The surface covered by this antibody Fv consisted of two helices and their adjoining loops on an aspartate/glutamate racemase family protein from Pseudomonas. All structures and binding outcomes described here were computed, not measured.

Target sequence: GVTDAGASTAMFLGHAYSVVTTLDRTVPLIEDRLKLSGLYDRCASVRASGLAVLELEEDPLRAVEAIVRQAELAVSQDKAEVICLGCGGMAGLDEQIRQRTGVPVVDGVTAAVTIAESLVRLGLSTSKVRTYATPRPKTIIGWPGRFGR

Starting Fv: VH: DVQLQESGPSLVKPSQTLSLTCSVTGDSVSSSLWSWIRKFPGNRLEYMGYVNVRGVTAYNPSLKSRISITRDTSKNQYYLDLNSVTTEDTATYYCANSDFAYWGQGTLVTVSA VL: DIVLTQSPATLSVTPGNSVSLSCRASQSVSLWLHWYQQKSHESPRLLIKAASTRVSGIPSRFSGSGSGTDFTLSINSVETEDFGMYFCQQTLTSISTFGGGTKLEIK

A model of the two together, with the target as the first chain:
């Protein structure tokens, strides 16, 4: 996913990375995803804008300003060496964060697209074994119509 | 609120170094990006450069060999040094915060023999 | 470098009338364009950030529009305290640039 692509790319660029995103309620979801993907050990923090959904809708620029501020704090307080954006969609946001923090910035959407394009050029796809495998035909258990199959 | 104030000499001789201090209250110099801007006679504004949260600087290429921006986090101040000044460096010098919402009052520096 | 061209250089207006000031960028700055007012012997005062967002405390007669390369500052019903210099600034690039300014003066 986008989070995995961003974090994976960030780990090529520095020892520790932070994810910065818009909505506070997505922070646990992002953390859980990083843990499940084995990327969390090098995550310095996951930070959000601190704004309520209504505030984000009423003033999108305030959301952008809050994200930039949280990126500054991730570097100054959490010691992140890379910022991974958990949100996309504003041209120049990555450059603003790079100016303010002095660290590389990874846009998770751009990272995901670039990784997907690279896999296609290499003739690669997700593994067809175990996790992504086509489900095997099953012996059905638990219905009265079970026939041994 | 954040407050910024420039201090330093009002007169500098050609070939000397212009040195200015910006004193910041209401925010930490180490937690944000801080800028220097100057305004020439004739109302032309020039962005000079910044120092950011990691202490990384960026300078206007027109000034790159002459400019230095530094900070002292214990005094909550940041500084401008401009070497080898000429009369063309006569301007009002401003410090400003990261989103340019807060500016110092400005200090006029005249470069003359 | 991104060059910002402001026009007109001088704009004479009778108080009560409305005006528009132009800022054109030599290449796209997206929305990273800001407007300032500067009166004699004062520091620049940020009016509009990110093309269209009015800063808290700025009168509603000021508004901004545009994106990319063409930006406009509008002042509806100019008041006597509005006379002075107006500058645009881009912050897309690490080294910001300013326009040459528009002087708003009484007609």
């Amino acid at each position: 996913g986008v989070t995995d692509a961003g974090a994976s790319t960030a780990m090529f660029l520095g020892h520790a990375y932070s994810v910065v995103t818009t909505l506070d309620r997505t922070v646990p979801l992002i953390e859980d995803r990083l843990k499940l993907s084995g990327l969390y050990d090098r995550c310095a923090s996951v930070r959000a804008s601190g704004l309520a959904v209504l505030e984000l809708e009423e003033d999108p620029l305030r959301a952008v300003e809050a994200i930039v501020r949280q990126a500054e704090l991730a570097v100054s307080q959490d010691k992140a060496e890379v910022i991974c954006l958990g949100c996309g969609g504003m041209a120049g946001l990555d450059e603003q964060i790079r100016q303010r923090t002095g660290v590389p910035v990874v846009d998770g959407v751009t990272a995901a697209v670039t990784i997907a394009e690279s896999l296609v050029r290499l003739g690669l796809s997700t593994s067809k074994v175990r996790t992504y495998a086509t489900p095997r035909p099953k012996t059905i258990i638990g219905w009265p119509g079970r026939f041994g199959r | 609120d954040v407050q910024l104030q420039e201090s330093g000499p009002s007169l500098v001789k050609p070939s000397q170094t212009l040195s200015l201090t910006c004193s910041v209250t209401g925010d930490s110099v180490s937690s944000s990006l801080w800028s220097w801007i100057r305004k020439f006679p004739g109302n032309r504004l020039e962005y000079m450069g910044y120092v950011n949260v990691r202490g990384v600087t960026a300078y206007n290429p027109s000034l790159k060999s002459r400019i230095s921006i530094t900070r002292d986090t214990s005094k909550n101040q940041y500084y401008l040094d401009l070497n080898s000044v000429t009369t063309e460096d006569t301007a009002t010098y401003y410090c400003a915060n990261s989103d340019f919402a807060y500016w110092g009052q400005g200090t006029l520096v005249t470069v003359s023999a | 470098d991104i060059v910002l061209t402001q026009s007109p250089a001088t704009l004479s207006v009778t108080p009560g009338n409305s005006v528009s000031l132009s800022c054109r960028a030599s290449q796209s700055v997206s929305l990273w364009l800001h407007w300032y007012q500067q009166k004699s012997h004062e520091s620049p005062r940020l009016l509009i950030k990110a093309a269209s967002t009015r800063v808290s405390g700025i009168p509603s007669r000021f508004s901004g529009s545009g994106s990319g390369t063409d930006f406009t500052l509008s002042i509806n019903s100019v008041e006597t305290e509005d006379f002075g210099m107006y500058f645009c600034q881009q912050t897309l690039t690490s080294i910001s640039t300013f326009g040459g300014g528009t002087k708003l003066e009484i007609k």

Binder residues carry H: for the heavy chain or L: for the light chain, and target residues have no prefix. Numbering is sequential along each chain. Each round altered the template, the best design up to that point.

Round 1 made the change H:S32G, at a CDR-H1 serine that only grazed Arg69 and Glu72. The prediction was that this probably impaired binding severely, so the starting design stayed. The variant could not be placed reliably on the target. Such light contacts hardly explained the loss, though glycine's flexibility may have unsettled the loop.

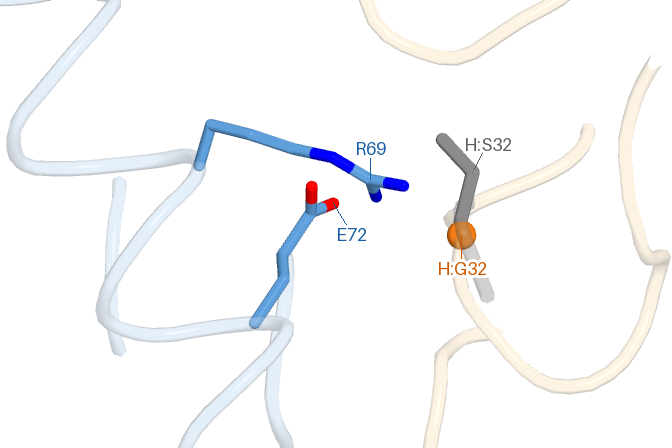
H:S32G is shown near Arg69 and Glu72, with the old side chain gray, the new residue orange and target residues blue. Only one of the repeated predictions is pictured each time, with dashes for its possible hydrogen bonds; some don't hold up in repeat predictions, and the text doesn't count them.

Round 2 combined H:R54K, H:V56Q, L:S30N and L:T93I. H:Arg54 lay against Val75, Thr101 and Val103 and hydrogen-bonded to the Gly102 backbone, while H:Val56 had no steady partner. L:Ser30 brushed Ala91, and L:Thr93 brushed Gln99. Of the two designs, the better predicted binder was the variant, which became the template.

H:Lys54 rested on Val75, Gly102 and Val103, and H:Gln56 reached Gly102. Both new light-chain residues remained peripheral, while L:Trp32 lost contact with Met90 and L:Ser94 lost a hydrogen bond to Glu95. Glutamine's longer reach may have helped, but no single change could be credited.

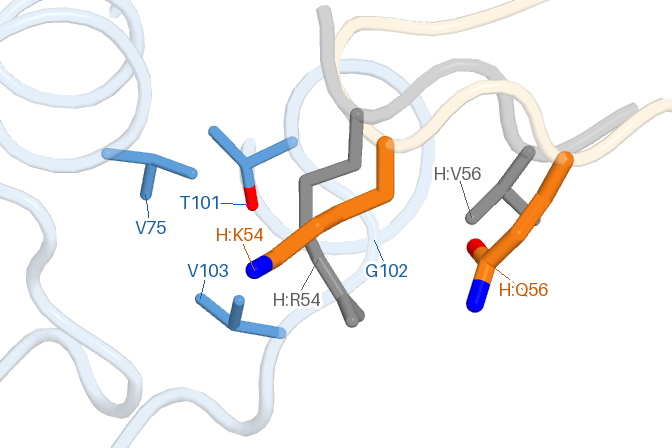
H:R54K and H:V56Q are shown with Val75, Thr101, Gly102 and Val103.

Round 3 tried L:W32F in CDR-L1, where tryptophan covered Val64, Gly92 and Gln96 and hydrogen-bonded to the Ala91 backbone. The change had essentially no effect on predicted binding and was not kept. Phenylalanine retained only Gly92 and Gln96, suggesting that a smaller ring sufficed and the hydrogen bond was dispensable.

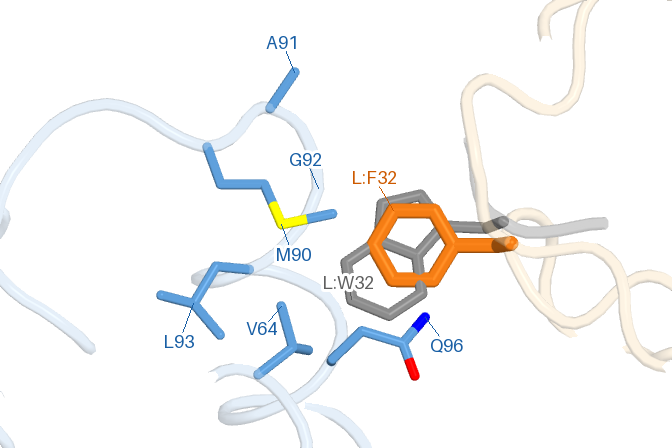
L:W32F is shown among Val64, Ala91, Gly92 and Gln96.

Round 4 paired H:D27W with H:D99E. H:Asp27 formed a salt bridge with Arg69, whereas H:Asp99 in CDR-H3 sat against the similarly charged Glu65. As for binding, the variant was expected to hold the target about as tightly as the template, which stayed. H:Trp27 leaned on Arg69, and H:Glu99 formed a salt bridge with Arg100. Losing one bridge may have offset gaining another.

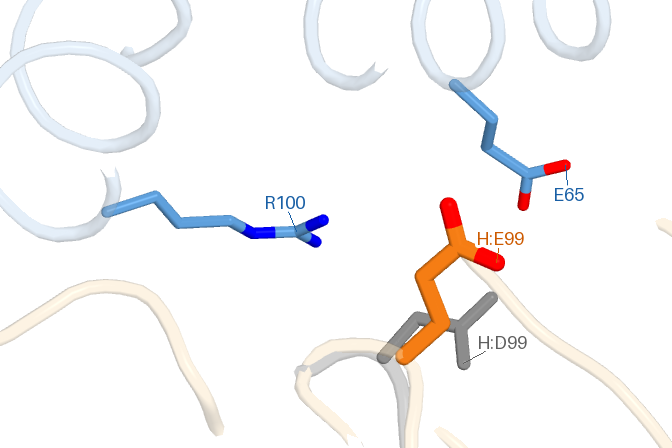
H:D99E is shown with Glu65 and Arg100.

Round 5 introduced L:W32S, at the ring over Gly92 and Gln96, and L:I93T, at a marginal contact with Gln99. For the modelled complex, this was a strongly affinity-reducing pair, and it was dropped. No dependable binding arrangement emerged. Since the starting design had accommodated L:Thr93, loss of the broad aromatic surface was the likelier cause.

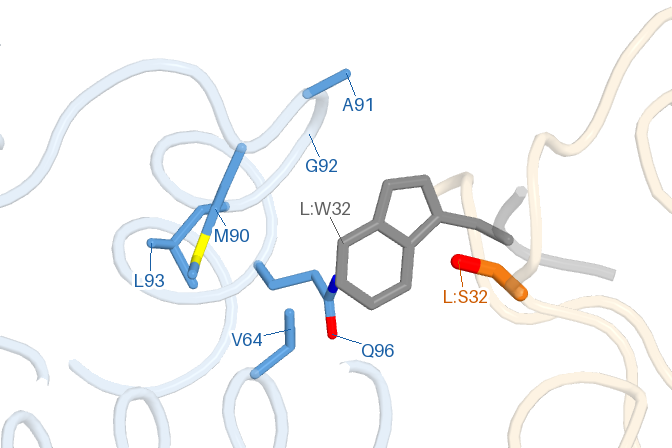
L:W32S is shown among Val64, Ala91, Gly92 and Gln96.

Round 6 brought H:L33K and L:S94R. H:Leu33 nestled against Gln99 and Arg100, while L:Ser94 scarcely reached Gln99. By prediction, the pair probably impaired binding greatly, leaving the template in place. The variant's position was uncertain. Added positive charge near Arg100 could have been repulsive, though neither change was tested alone.

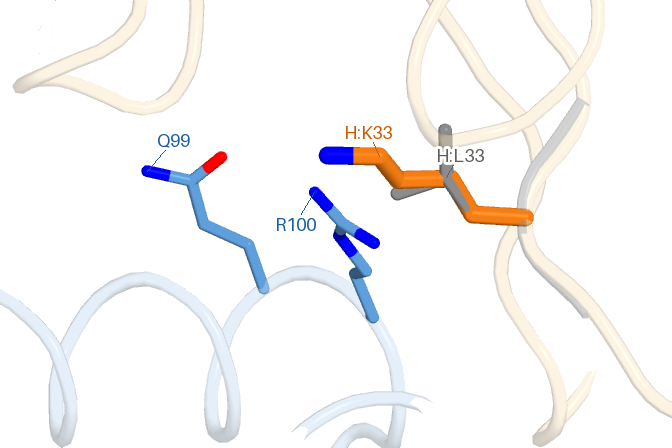
H:L33K is shown with Gln99 and Arg100, overlaid on the template's pose.

Round 7 combined H:S32N, H:V53Y, H:Q56A and L:T53Y. In this template, H:Ser32 hydrogen-bonded to Glu72. H:Val53 fitted among Glu72, Val75, Ser76 and Thr101, its backbone bonded to that of Arg100. H:Gln56 touched Gly102, and L:Thr53 skimmed Asp59 and Leu61.

Between template and variant, the better predicted binder by far was the template, which was retained. The variant yielded no trustworthy contacts. Tyrosine may have overcrowded the space around H:Val53, but any of the changes could have contributed.

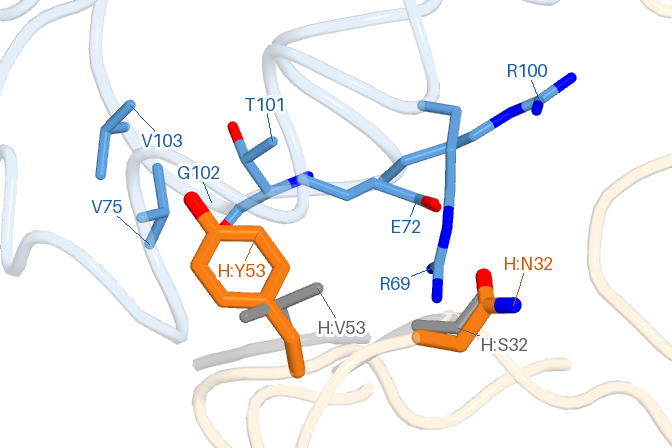
H:V53Y and H:S32N are overlaid on the template's pose near Arg69, Glu72, Val75, Arg100 and Thr101.

Round 8 tested L:S52D and L:L92I. L:Ser52 made faint contact with Leu61, as did L:Leu92 with Gly92, Glu95 and Gln96. The pair weakened predicted binding and was set aside. L:Asp52 lay close to Asp59, while L:Ile92 still grazed Glu95 and Gln96. Repulsion between the aspartates was a plausible cause, although the isoleucine could not be excluded.

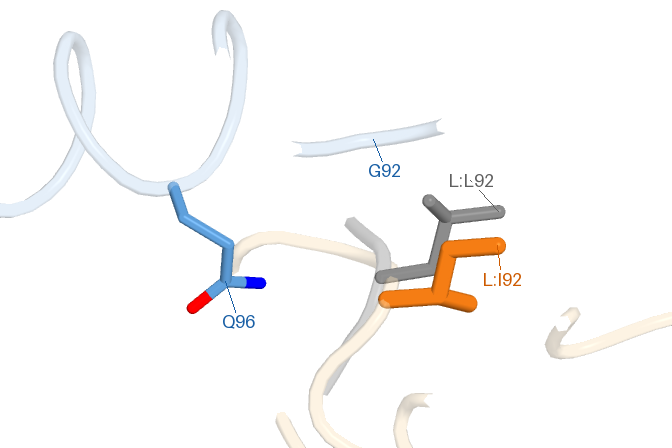
L:L92I is shown with Gly92 and Gln96.

Round 9 made H:S31N, where serine had a backbone hydrogen bond with Arg69. This variant was predicted to bind more tightly and became the template. H:Asn31 kept that bond, lay against Leu73 and hydrogen-bonded to Ser76, while L:Trp32 regained Met90. The longer polar side chain apparently engaged more of the helix.

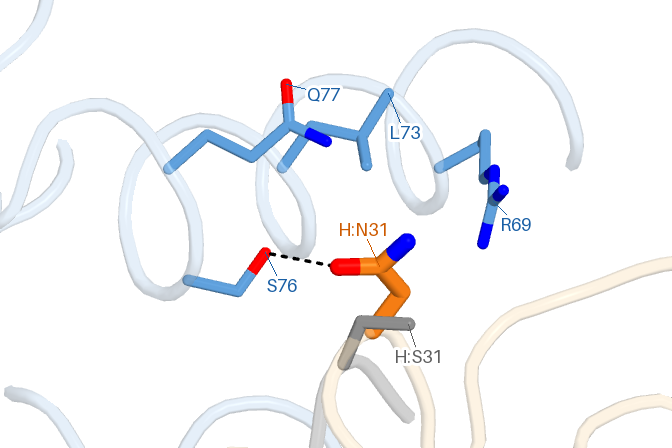
H:S31N is shown with Arg69, Leu73, Ser76 and Gln77.

Round 10 introduced L:A50Y in CDR-L2, where alanine only just reached Leu61. In the computed complex this was an affinity-enhancing change, and it was carried forward. L:Tyr50 covered Leu61 and Val64 and hydrogen-bonded to Glu65. Tyrosine seemed to suit this mixed surface, offering a ring to the hydrophobic residues and a hydroxyl to the acid.

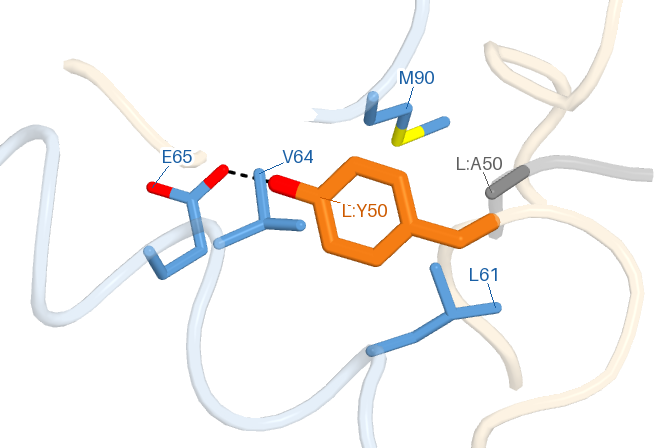
L:A50Y is shown with Leu61, Val64, Glu65 and Met90.

Round 11 joined H:K54M with L:W32F. H:Lys54 contacted Val75, Gly102 and Val103. L:Trp32 now spanned Val64, Met90, Gly92, Leu93 and Gln96 and still bonded to Ala91. The pair probably improved binding, according to the prediction, and both changes entered the template.

H:Met54 rested on Val75 and Gly102 and formed a backbone-to-backbone hydrogen bond with Thr101, while H:Gln56 gained a bond to the Gly102 backbone. L:Phe32 covered Met90, Ala91, Gly92 and Gln96. Because L:W32F alone had been neutral, uncharged methionine beside Val75 was an attractive explanation. However, the template had since acquired L:Tyr50 on the same patch as L:Phe32, so the smaller ring might also have helped.

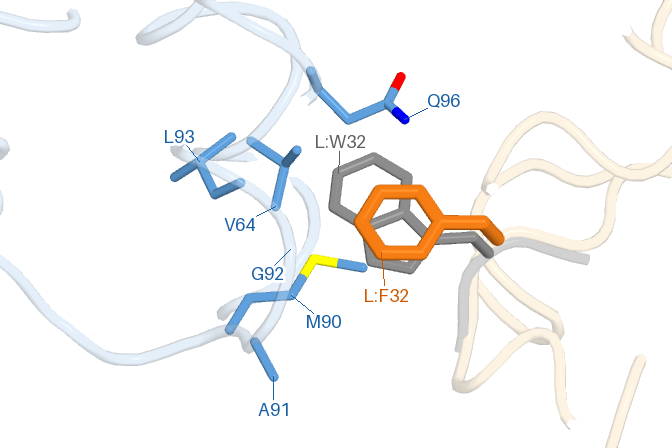
L:W32F is shown with Met90, Ala91, Gly92 and Gln96.

Round 12 tried H:S32T, at the serine hydrogen-bonded to Glu72. Neither design was the clearly better predicted binder, so serine stayed. Threonine preserved the bond, although H:Asn31 lost its backbone bond with Arg69. Keeping a small hydroxyl-bearing side chain likely made the swap tolerable.

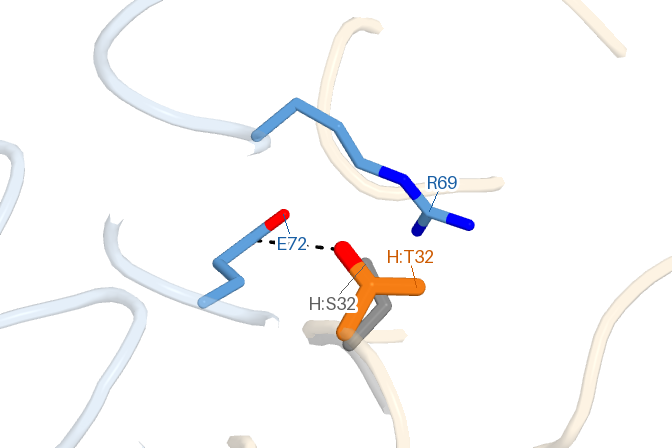
H:S32T is shown with Arg69 and Glu72.

Round 13 made H:V53M, at the CDR-H2 valine surrounded by Glu72, Val75, Ser76 and Thr101. The change weakened modelled binding and was discarded. Methionine kept those neighbours and the backbone bond, and both it and H:Ser98 now pressed against Arg100. However, H:Asp27 lost its salt bridge, and H:Asn31 lost its Arg69 bond and Leu73 contact. The longer side chain may have displaced CDR-H1.

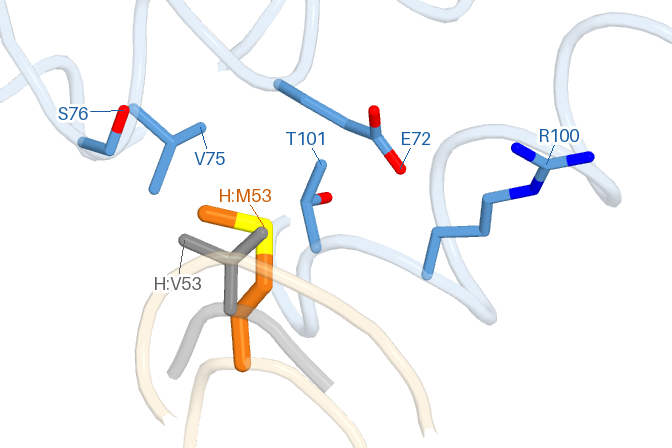
H:V53M is shown among Glu72, Val75, Ser76, Arg100 and Thr101.

Round 14 paired H:L33D with L:T91H. H:Leu33 lay along Arg100, and L:Thr91 in CDR-L3 had a backbone hydrogen bond with Gln96. The variant was expected to bind far more loosely, and the template stood. No reliable complex was obtained. With round 6, this hinted that H:Leu33 supplied nonpolar contact that neither charge replaced, though both rounds included a second change.

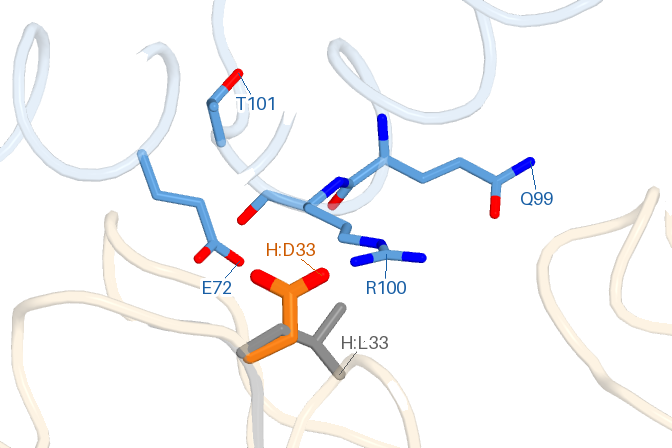
H:L33D is overlaid on the template's pose near Glu72, Gln99, Arg100 and Thr101.

The best design overall came from round 11 and was predicted to bind far better than the start. It carried H:S31N, H:R54M, H:V56Q, L:S30N, L:W32F, L:A50Y and L:T93I, and its interface was modelled with confidence.

Final Fv: VH: DVQLQESGPSLVKPSQTLSLTCSVTGDSVSNSLWSWIRKFPGNRLEYMGYVNVMGQTAYNPSLKSRISITRDTSKNQYYLDLNSVTTEDTATYYCANSDFAYWGQGTLVTVSA VL: DIVLTQSPATLSVTPGNSVSLSCRASQSVNLFLHWYQQKSHESPRLLIKYASTRVSGIPSRFSGSGSGTDFTLSINSVETEDFGMYFCQQTLISISTFGGGTKLEIK

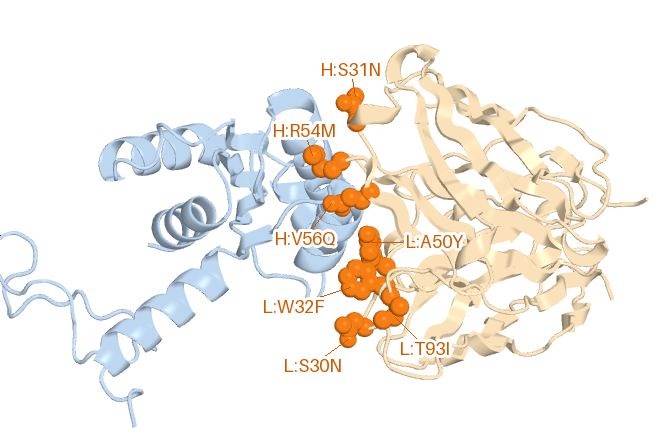
The final complex is shown with the target pale blue, the binder pale orange and side chains differing from the start as orange spheres.

Along the target's Arg69 to Ser76 stretch, the predictions favored compact hydrogen-bonding residues: H:Asn31, and serine or threonine at H:32 facing Glu72. Around Val75 and Arg100 to Gly102, they favored nonpolar H:Leu33, H:Val53 and H:Met54 beside polar H:Gln56, although only the valine was tested singly. On the light chain, they favored an aromatic ring at L:32 over Gly92 and Gln96, and L:Tyr50 against Leu61, Val64 and Glu65.

They disfavored glycine at H:32 and extra bulk at H:53. Less certainly, because the changes came in pairs, they also argued against charge at H:33, serine at L:32 and an acidic side chain near Asp59.